# Reshaping a nanobody against an IS200/IS605 transposase

The target was an IS200/IS605 family transposase from Bacillaceae, possibly a single domain of the protein. Its site was a helical surface where acidic and basic side chains lay among aliphatic and aromatic ones.

Target sequence: MSEYNRNRHARYKLTYHLVVVTKYRKKCISQNMMKRLKEITDSLFEKWNCQVIEMNGEEDHIHILFDAPPQINLVNTINSYKTVTSRYIRKEFSQELSRFYWKPYF

The starting binder was a 118-residue nanobody: QVKLEESGGGLVQAGGSLRLSCAASGSTSNLFNMGWFRQAPGKEREFVADILLLSGNTYYADSVKGRFTIYRDNYKNTVYLQMNSLKPEDTAVYYCNADDDVRLEDYWGQGTQVTVSS

This is the structural model for those sequences.
Amino acid sequence: MSEYNRNRHARYKLTYHLVVVTKYRKKCISQNMMKRLKEITDSLFEKWNCQVIEMNGEEDHIHILFDAPPQINLVNTINSYKTVTSRYIRKEFSQELSRFYWKPYF
Amino acid sequence: QVKLEESGGGLVQAGGSLRLSCAASGSTSNLFNMGWFRQAPGKEREFVADILLLSGNTYYADSVKGRFTIYRDNYKNTVYLQMNSLKPEDTAVYYCNADDDVRLEDYWGQGTQVTVSS
């Protein structure tokens, strides 16, 4: 606690910075794909009681700054994020991704 | 644990309209989205449209933008695809799809045939 008596019922949010890169670091993230990723990310994190503060990136990675409850299982949350977004993007952008991957990766 | 059932397919003349329905049943509380894909003979399955169930945000393949509309019934686990200005190129089996963000699985319906005659 900073300068006051600690509140026994105080709730805290923790801020995390997540960086996710594309498989083999391919520069496959288009502007439309980034926009869609942002929509999916916002919706997933809302379901998980997280708040996306900032999301940006380049063709081969994204950065996500987010608040989460202190009790979050971060490892499971990141695994779920990567699994869901990978499956989503592979399904919605399969033709665009075929230029970068011989198999359906992302 | 989730079953998706499509309906509303059929034969229609070019320029006509159809409405597809997809009803989800079972353990649906963790569904993140519902959407539509299609597969023409000899081609790969392709994305058509999607709706995120929490936000209501929709997303469309370029080939159907302005002609197809996806929407949901807030009181049912049912999503609709209104297909207007149909073209012979829209002929395909249409599949409903949904993702579960807790179980990390996706689900597919059996498909419904849409045939657009010229």

Numbering ran sequentially along each chain, without an antibody scheme. Every structure and outcome here came from computer prediction, not from laboratory measurement. Each candidate was made from, and compared with, the best design so far, called the baseline. All mutations were in the binder.

## CDR1 and CDR3 at the basic residues

The first candidate, L31→Q in CDR1, was likely a far looser binder than the baseline. L31 had only grazed target K47, yet with glutamine the complex could not be modelled reliably. So faint a contact did not explain the result, though leucine may have helped shape the loop.

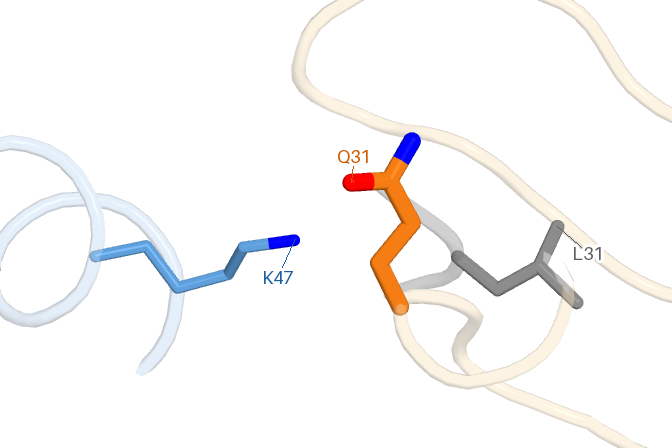
L31→Q near target K47, overlaid on the baseline's pose, with the old side chain gray, the new one orange and target residues blue. In every panel, a dashed line is a polar contact in that particular model; some don't hold up in repeat predictions, and the text doesn't count them.

Predicted affinity went down with D101→N in CDR3. The aspartate had rested against target L44 and K47, forming a salt bridge with K47 and a hydrogen bond with W48. Asparagine kept the size but removed the charge, and the binder's placement became uncertain, suggesting that the carboxylate mattered.

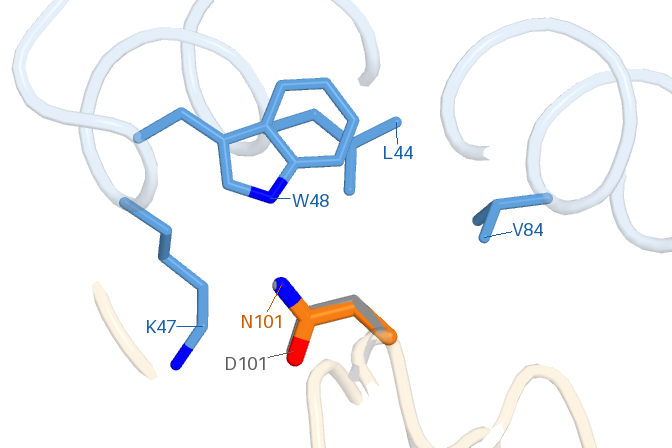
D101→N with target L44, K47, W48 and V84.

For D106→N, also in CDR3, the model indicated severely impaired binding. D106 had leaned on target R87 and paired with the charge of K91. A neutral amide could not form that salt bridge, a plausible reason why no dependable binding mode emerged.

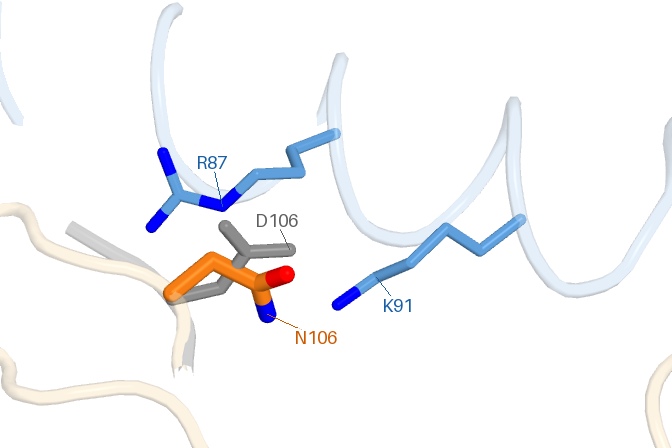
D106→N beside target R87 and K91, overlaid on the baseline's pose.

N30→Y in CDR1 was flagged for a possible large loss of affinity. N30 had made a backbone hydrogen bond to target K47, and the variant had no trustworthy position on the target. Tyrosine offered the same backbone atoms, so its bulk may have disturbed the loop presenting them.

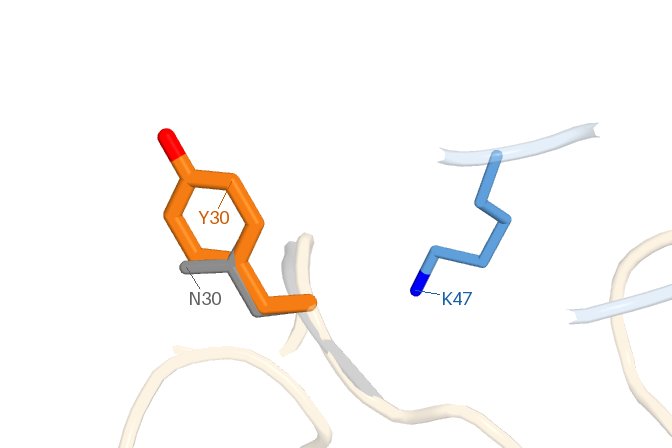
N30→Y near target K47, overlaid on the baseline's pose.

## CDR2 and the surroundings of target Y88 and K91

With L54→K in CDR2, the complex was expected to form far less readily. Leucine had lain against target E46 and K47, whereas the lysine variant could not be placed with confidence. Any attraction to E46 may have been outweighed by repulsion from K47 and the loss of nonpolar packing.

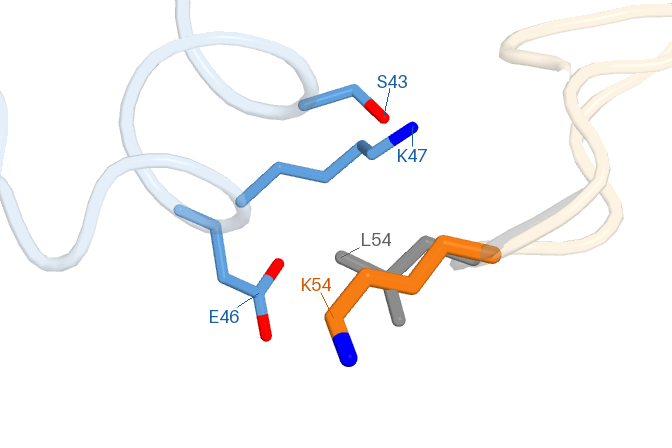
L54→K with target S43, E46 and K47.

The binder bearing N97→E in CDR3 was predicted to stick less well than the baseline. Asparagine's hydrogen bond to target K91 gave way to packing and a salt bridge, so the contacts alone did not account for the decline. Binder D99 and D106 already paired with K91, and another acid may have crowded negative charge there.

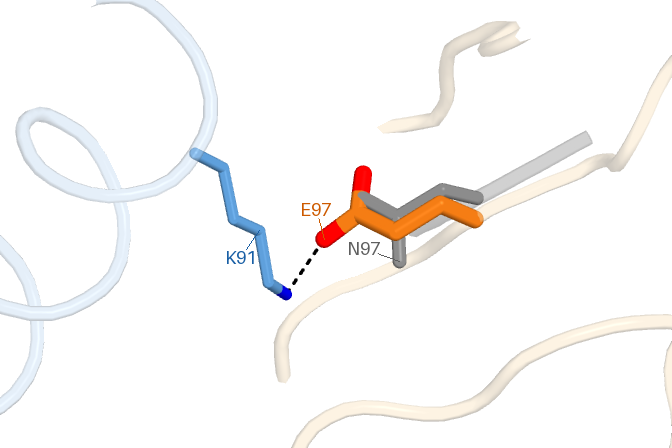
N97→E with target K91.

D50→L in CDR2 likely made the binder much looser. D50 had formed a salt bridge with target R36 and both packed against and hydrogen-bonded to Y88, despite the like charge of target E92 nearby. Leucine left the binding mode unresolved, suggesting that those polar bonds were worth more than relief from repulsion.

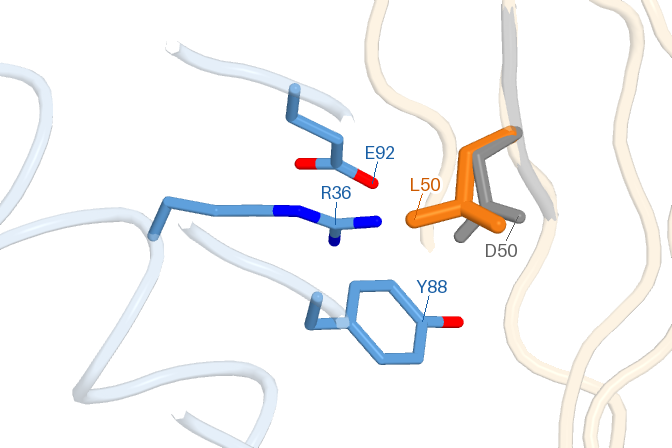
D50→L among target R36, Y88 and E92, overlaid on the baseline's pose.

Predicted affinity fell steeply for L52→Y in CDR2. Leucine had nestled against target E39 and Y88, but tyrosine yielded no reliable arrangement. The larger, rigid ring probably did not fit that space.

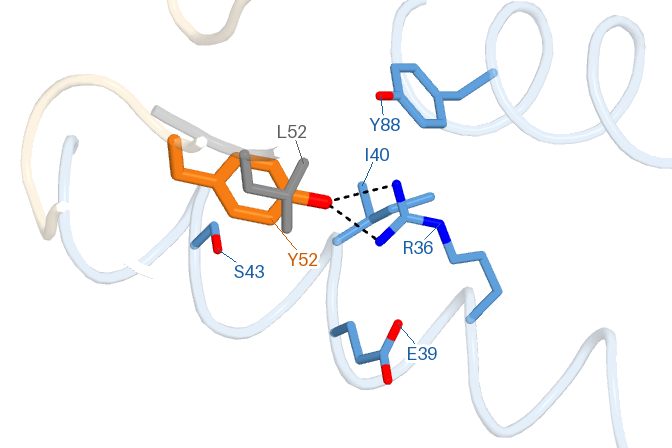
L52→Y with target R36, E39, I40, S43 and Y88.

## Nonpolar contacts and the CDR3 aspartates

Modelled binding was essentially unaltered by L104→A in CDR3. Alanine gave up leucine's contact with target S80 but kept the packing on T83 and the backbone hydrogen bond to R87. Binder D101 left target L44 and gained a backbone hydrogen bond to S80, while binder D106 added a salt bridge with R87. The long side chain seemed dispensable, and the baseline stayed.

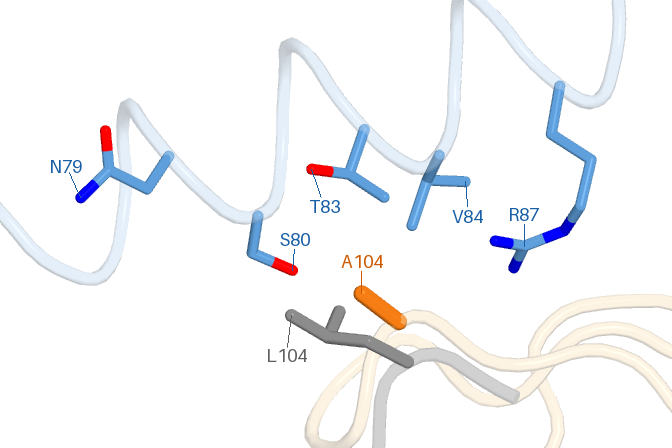
L104→A with target N79, S80, T83, V84 and R87.

F32→I in CDR1 registered as a possible affinity gain. Phenylalanine had touched target I40, S43, L44 and Y88, while isoleucine touched L44, K47 and Y88. Binder S29 gained a backbone hydrogen bond to K47 and binder L52 reached S43, although binder D101 lost its L44 contact and K47 salt bridge. The smaller, branched side chain may have let the loops settle more comfortably. This candidate became the baseline.

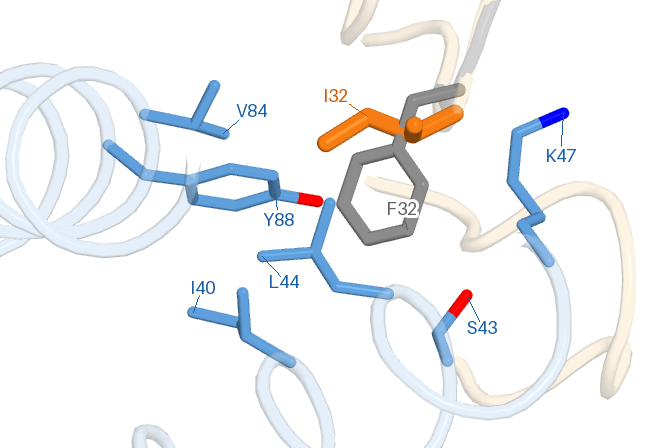
F32→I with target I40, S43, L44, K47, V84 and Y88.

When D101→N was tried on this baseline, the complex was expected to form much less readily. Asparagine still touched target K47 but lost the hydrogen bond to W48. Binder L52, Y59 and E105 also lost contacts with target S43, E92 and R87, respectively. Since this baseline already lacked the K47 salt bridge, aspartate's value probably included accepting a hydrogen bond from W48.

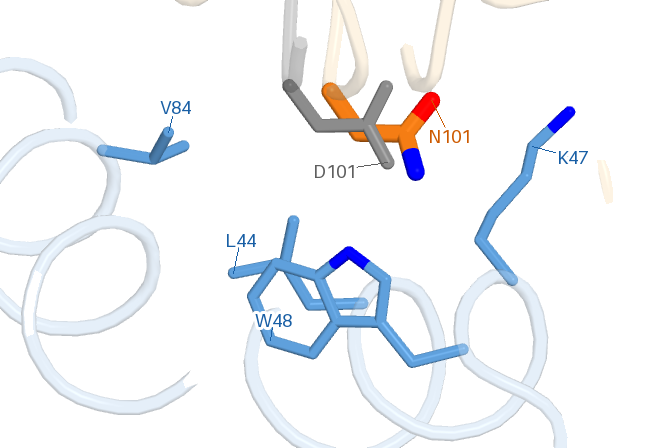
D101→N with target L44, K47, W48 and V84.

The binder carrying D106→N was predicted to hold the target less well than the I32 baseline. Asparagine remained against target R87, but the K91 salt bridge disappeared, as did binder S29's bond to target K47 and binder Y59's contact with target E92. Both tests suggested that this basic patch suited a negative charge.

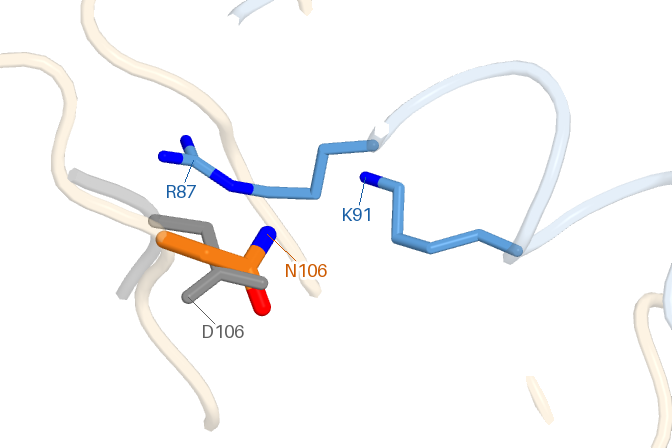
D106→N with target R87 and K91.

## Across the three loops

The next candidate combined N30→D in CDR1, S55→R in CDR2, and N97→Q and D99→L in CDR3, and it was likely tighter than the baseline. N30 had by then only brushed target K47, whereas D30 made a backbone hydrogen bond and a salt bridge with it. S55 had lacked a steady partner, but R55 lay against target D42 and S43 and formed salt bridges with D42 and E46. Q97 reduced a hydrogen bond with target K91 to a passing touch. L99 traded salt bridges with target R87 and K91 for packing on V84 and Y88.

Binder L52, L54 and N57 gained contacts with target I40, K47 and E39, respectively. Binder S29 and E105 lost their backbone bonds, and binder D106 its packing on target R87. Complementary charges and added nonpolar cover plausibly helped, but no single mutation could be credited. All four entered the baseline.

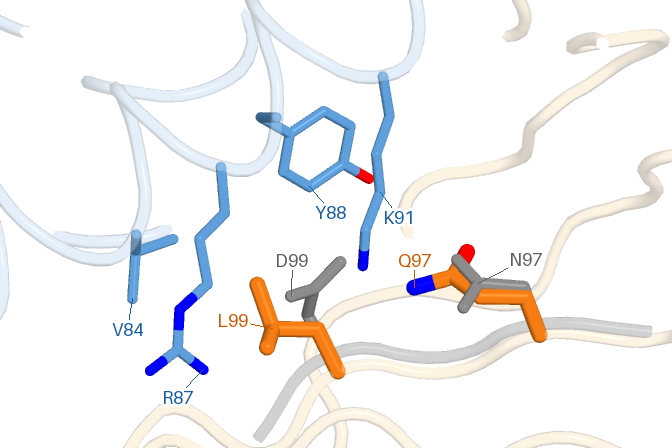
D99→L and N97→Q with target V84, R87, Y88 and K91.

Predicted affinity went up with N33→G in CDR1. Asparagine had packed against target Y88, and glycine made a backbone hydrogen bond to it instead. Binder S29 regained its bond to target K47, binder I32 reached target S43 and framework F47 met target K91, though binder D106 lost its K91 salt bridge. Removing the side chain may have let Y88 approach the backbone. G33 was carried forward.

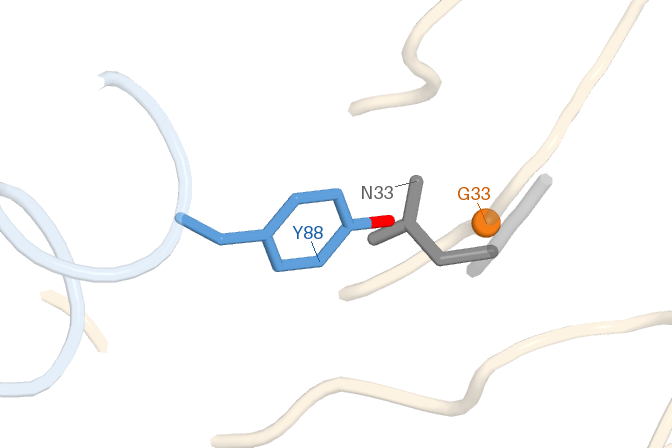
N33→G with target Y88.

## CDR2 and CDR1 along the helix bearing target R36 to K47

The model showed about the same binding for N57→Y in CDR2. Tyrosine kept asparagine's contact with target E39 and added packing and a hydrogen bond at D42. Binder R55 shifted its packing from D42 to target S43 and E46, and binder L52 lost E39. The gains and losses apparently cancelled, and N57 stayed.

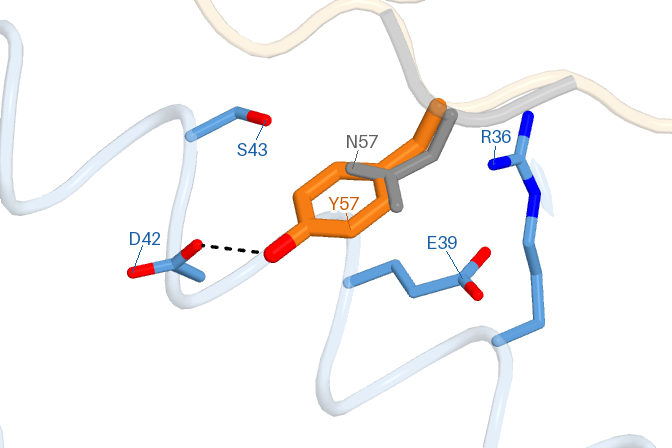
N57→Y with target R36, E39, D42 and S43.

L52→A was flagged as a possible major affinity loss. L52 had come to touch target R36, E39, I40 and Y88, and with alanine no convincing complex was found. A methyl group probably left a cavity. Together with the tyrosine result, this suggested a space sized for leucine.

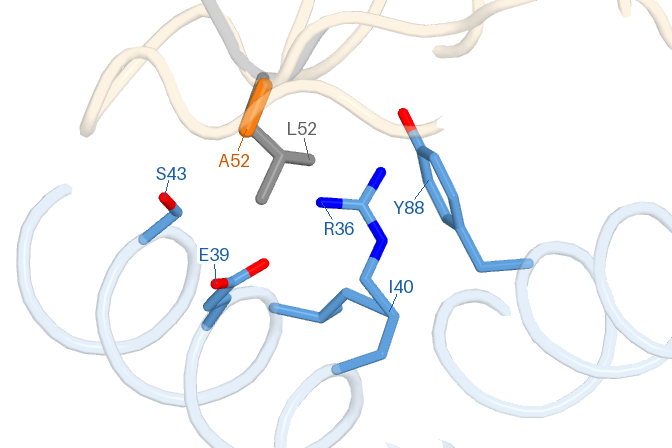
L52→A among target R36, E39, I40, S43 and Y88, overlaid on the baseline's pose.

With D50→L on the G33 baseline, the complex was expected to form far less readily. Here D50 formed salt bridges with target R36 and K91 and packed on Y88, still close to E92. Leucine again left the binder's position uncertain, presumably because it could not pair with those basic residues.

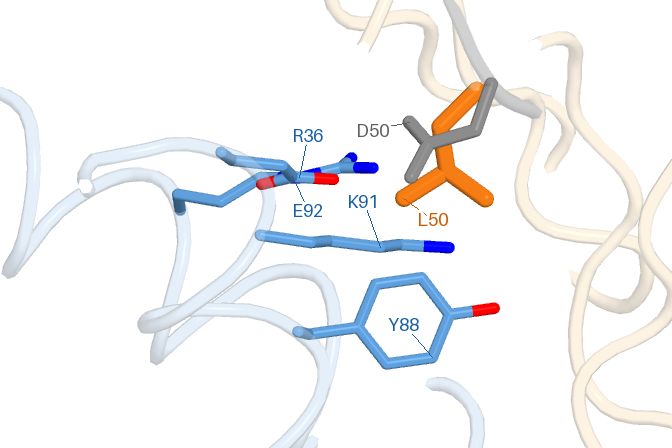
D50→L among target R36, Y88, K91 and E92, overlaid on the baseline's pose.

The binder bearing R55→K was predicted to stick about as well as the baseline. Lysine lost arginine's salt bridge with target D42, but kept the one with E46 and packed against both. Either positive side chain seemed adequate for this acidic patch, and R55 was retained.

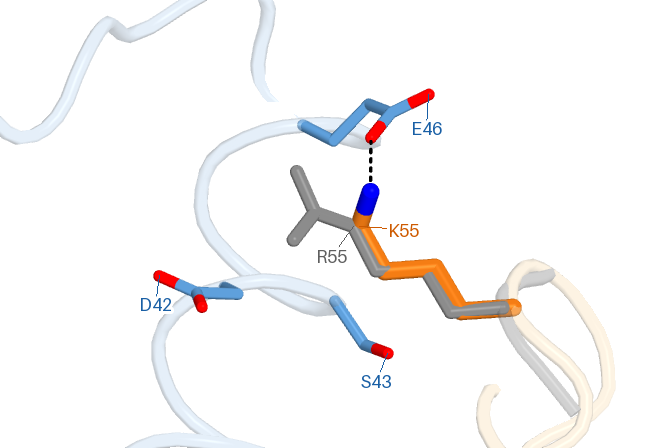
R55→K with target D42, S43 and E46.

A candidate joining D30→M and I32→L in CDR1 with D50→I and L52→Y in CDR2 was likely far looser than the baseline. D30 had bonded to target K47 through the backbone, I32 had covered target S43, L44 and Y88, and D50 and L52 had engaged R36 and Y88. No reliable complex remained. Removing D50's charge and enlarging L52 echoed earlier losses, but the four effects could not be separated.

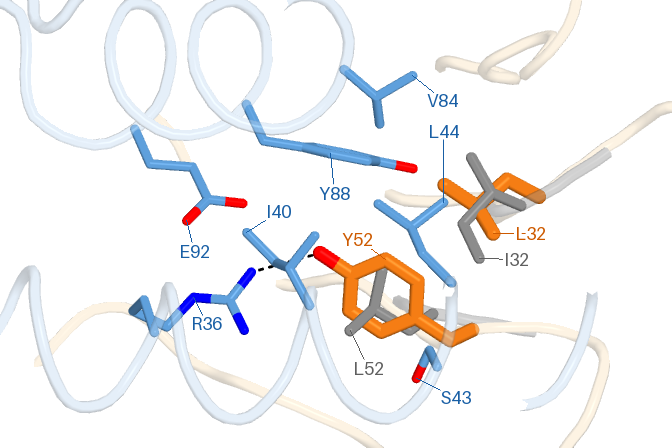
L52→Y and I32→L with target R36, I40, S43, L44, V84, Y88 and E92.

## The whole interface

The best design was the baseline established by N33→G, which also carried N30→D, F32→I, S55→R, N97→Q and D99→L. It was predicted to bind far better than the starting nanobody, with a confidently modelled interface.

Final sequence: QVKLEESGGGLVQAGGSLRLSCAASGSTSDLIGMGWFRQAPGKEREFVADILLLRGNTYYADSVKGRFTIYRDNYKNTVYLQMNSLKPEDTAVYYCQALDDVRLEDYWGQGTQVTVSS

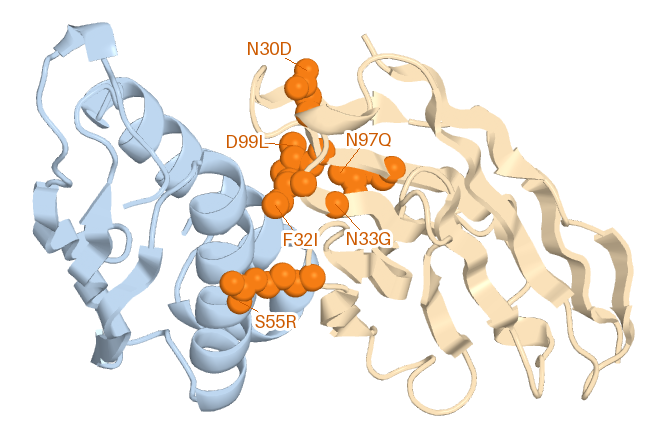
The final complex, with the target pale blue, the binder pale orange and side chains differing from the start as orange spheres.

The predictions favored a close fit around target Y88: leucine at binder position 52, isoleucine over phenylalanine at 32, and glycine at 33. L99 extended this nonpolar cover to target V84, although it was never tested alone.

Around that center, they favored aspartates at binder position 50 for target R36 and K91, at 101 for K47 and W48, and at 106 for the R87 and K91 patch. Target K47 also took backbone hydrogen bonds from CDR1 and packing from binder L54. Arginine or lysine served at binder position 55, opposite target D42 and E46, while positions 57 and 104 tolerated the substitutions tried.

The predictions disfavored neutralizing those three aspartates, shrinking or enlarging L52, and placing tyrosine at binder position 30, glutamine at 31, lysine at 54 or glutamate at 97, even though that glutamate added a salt bridge.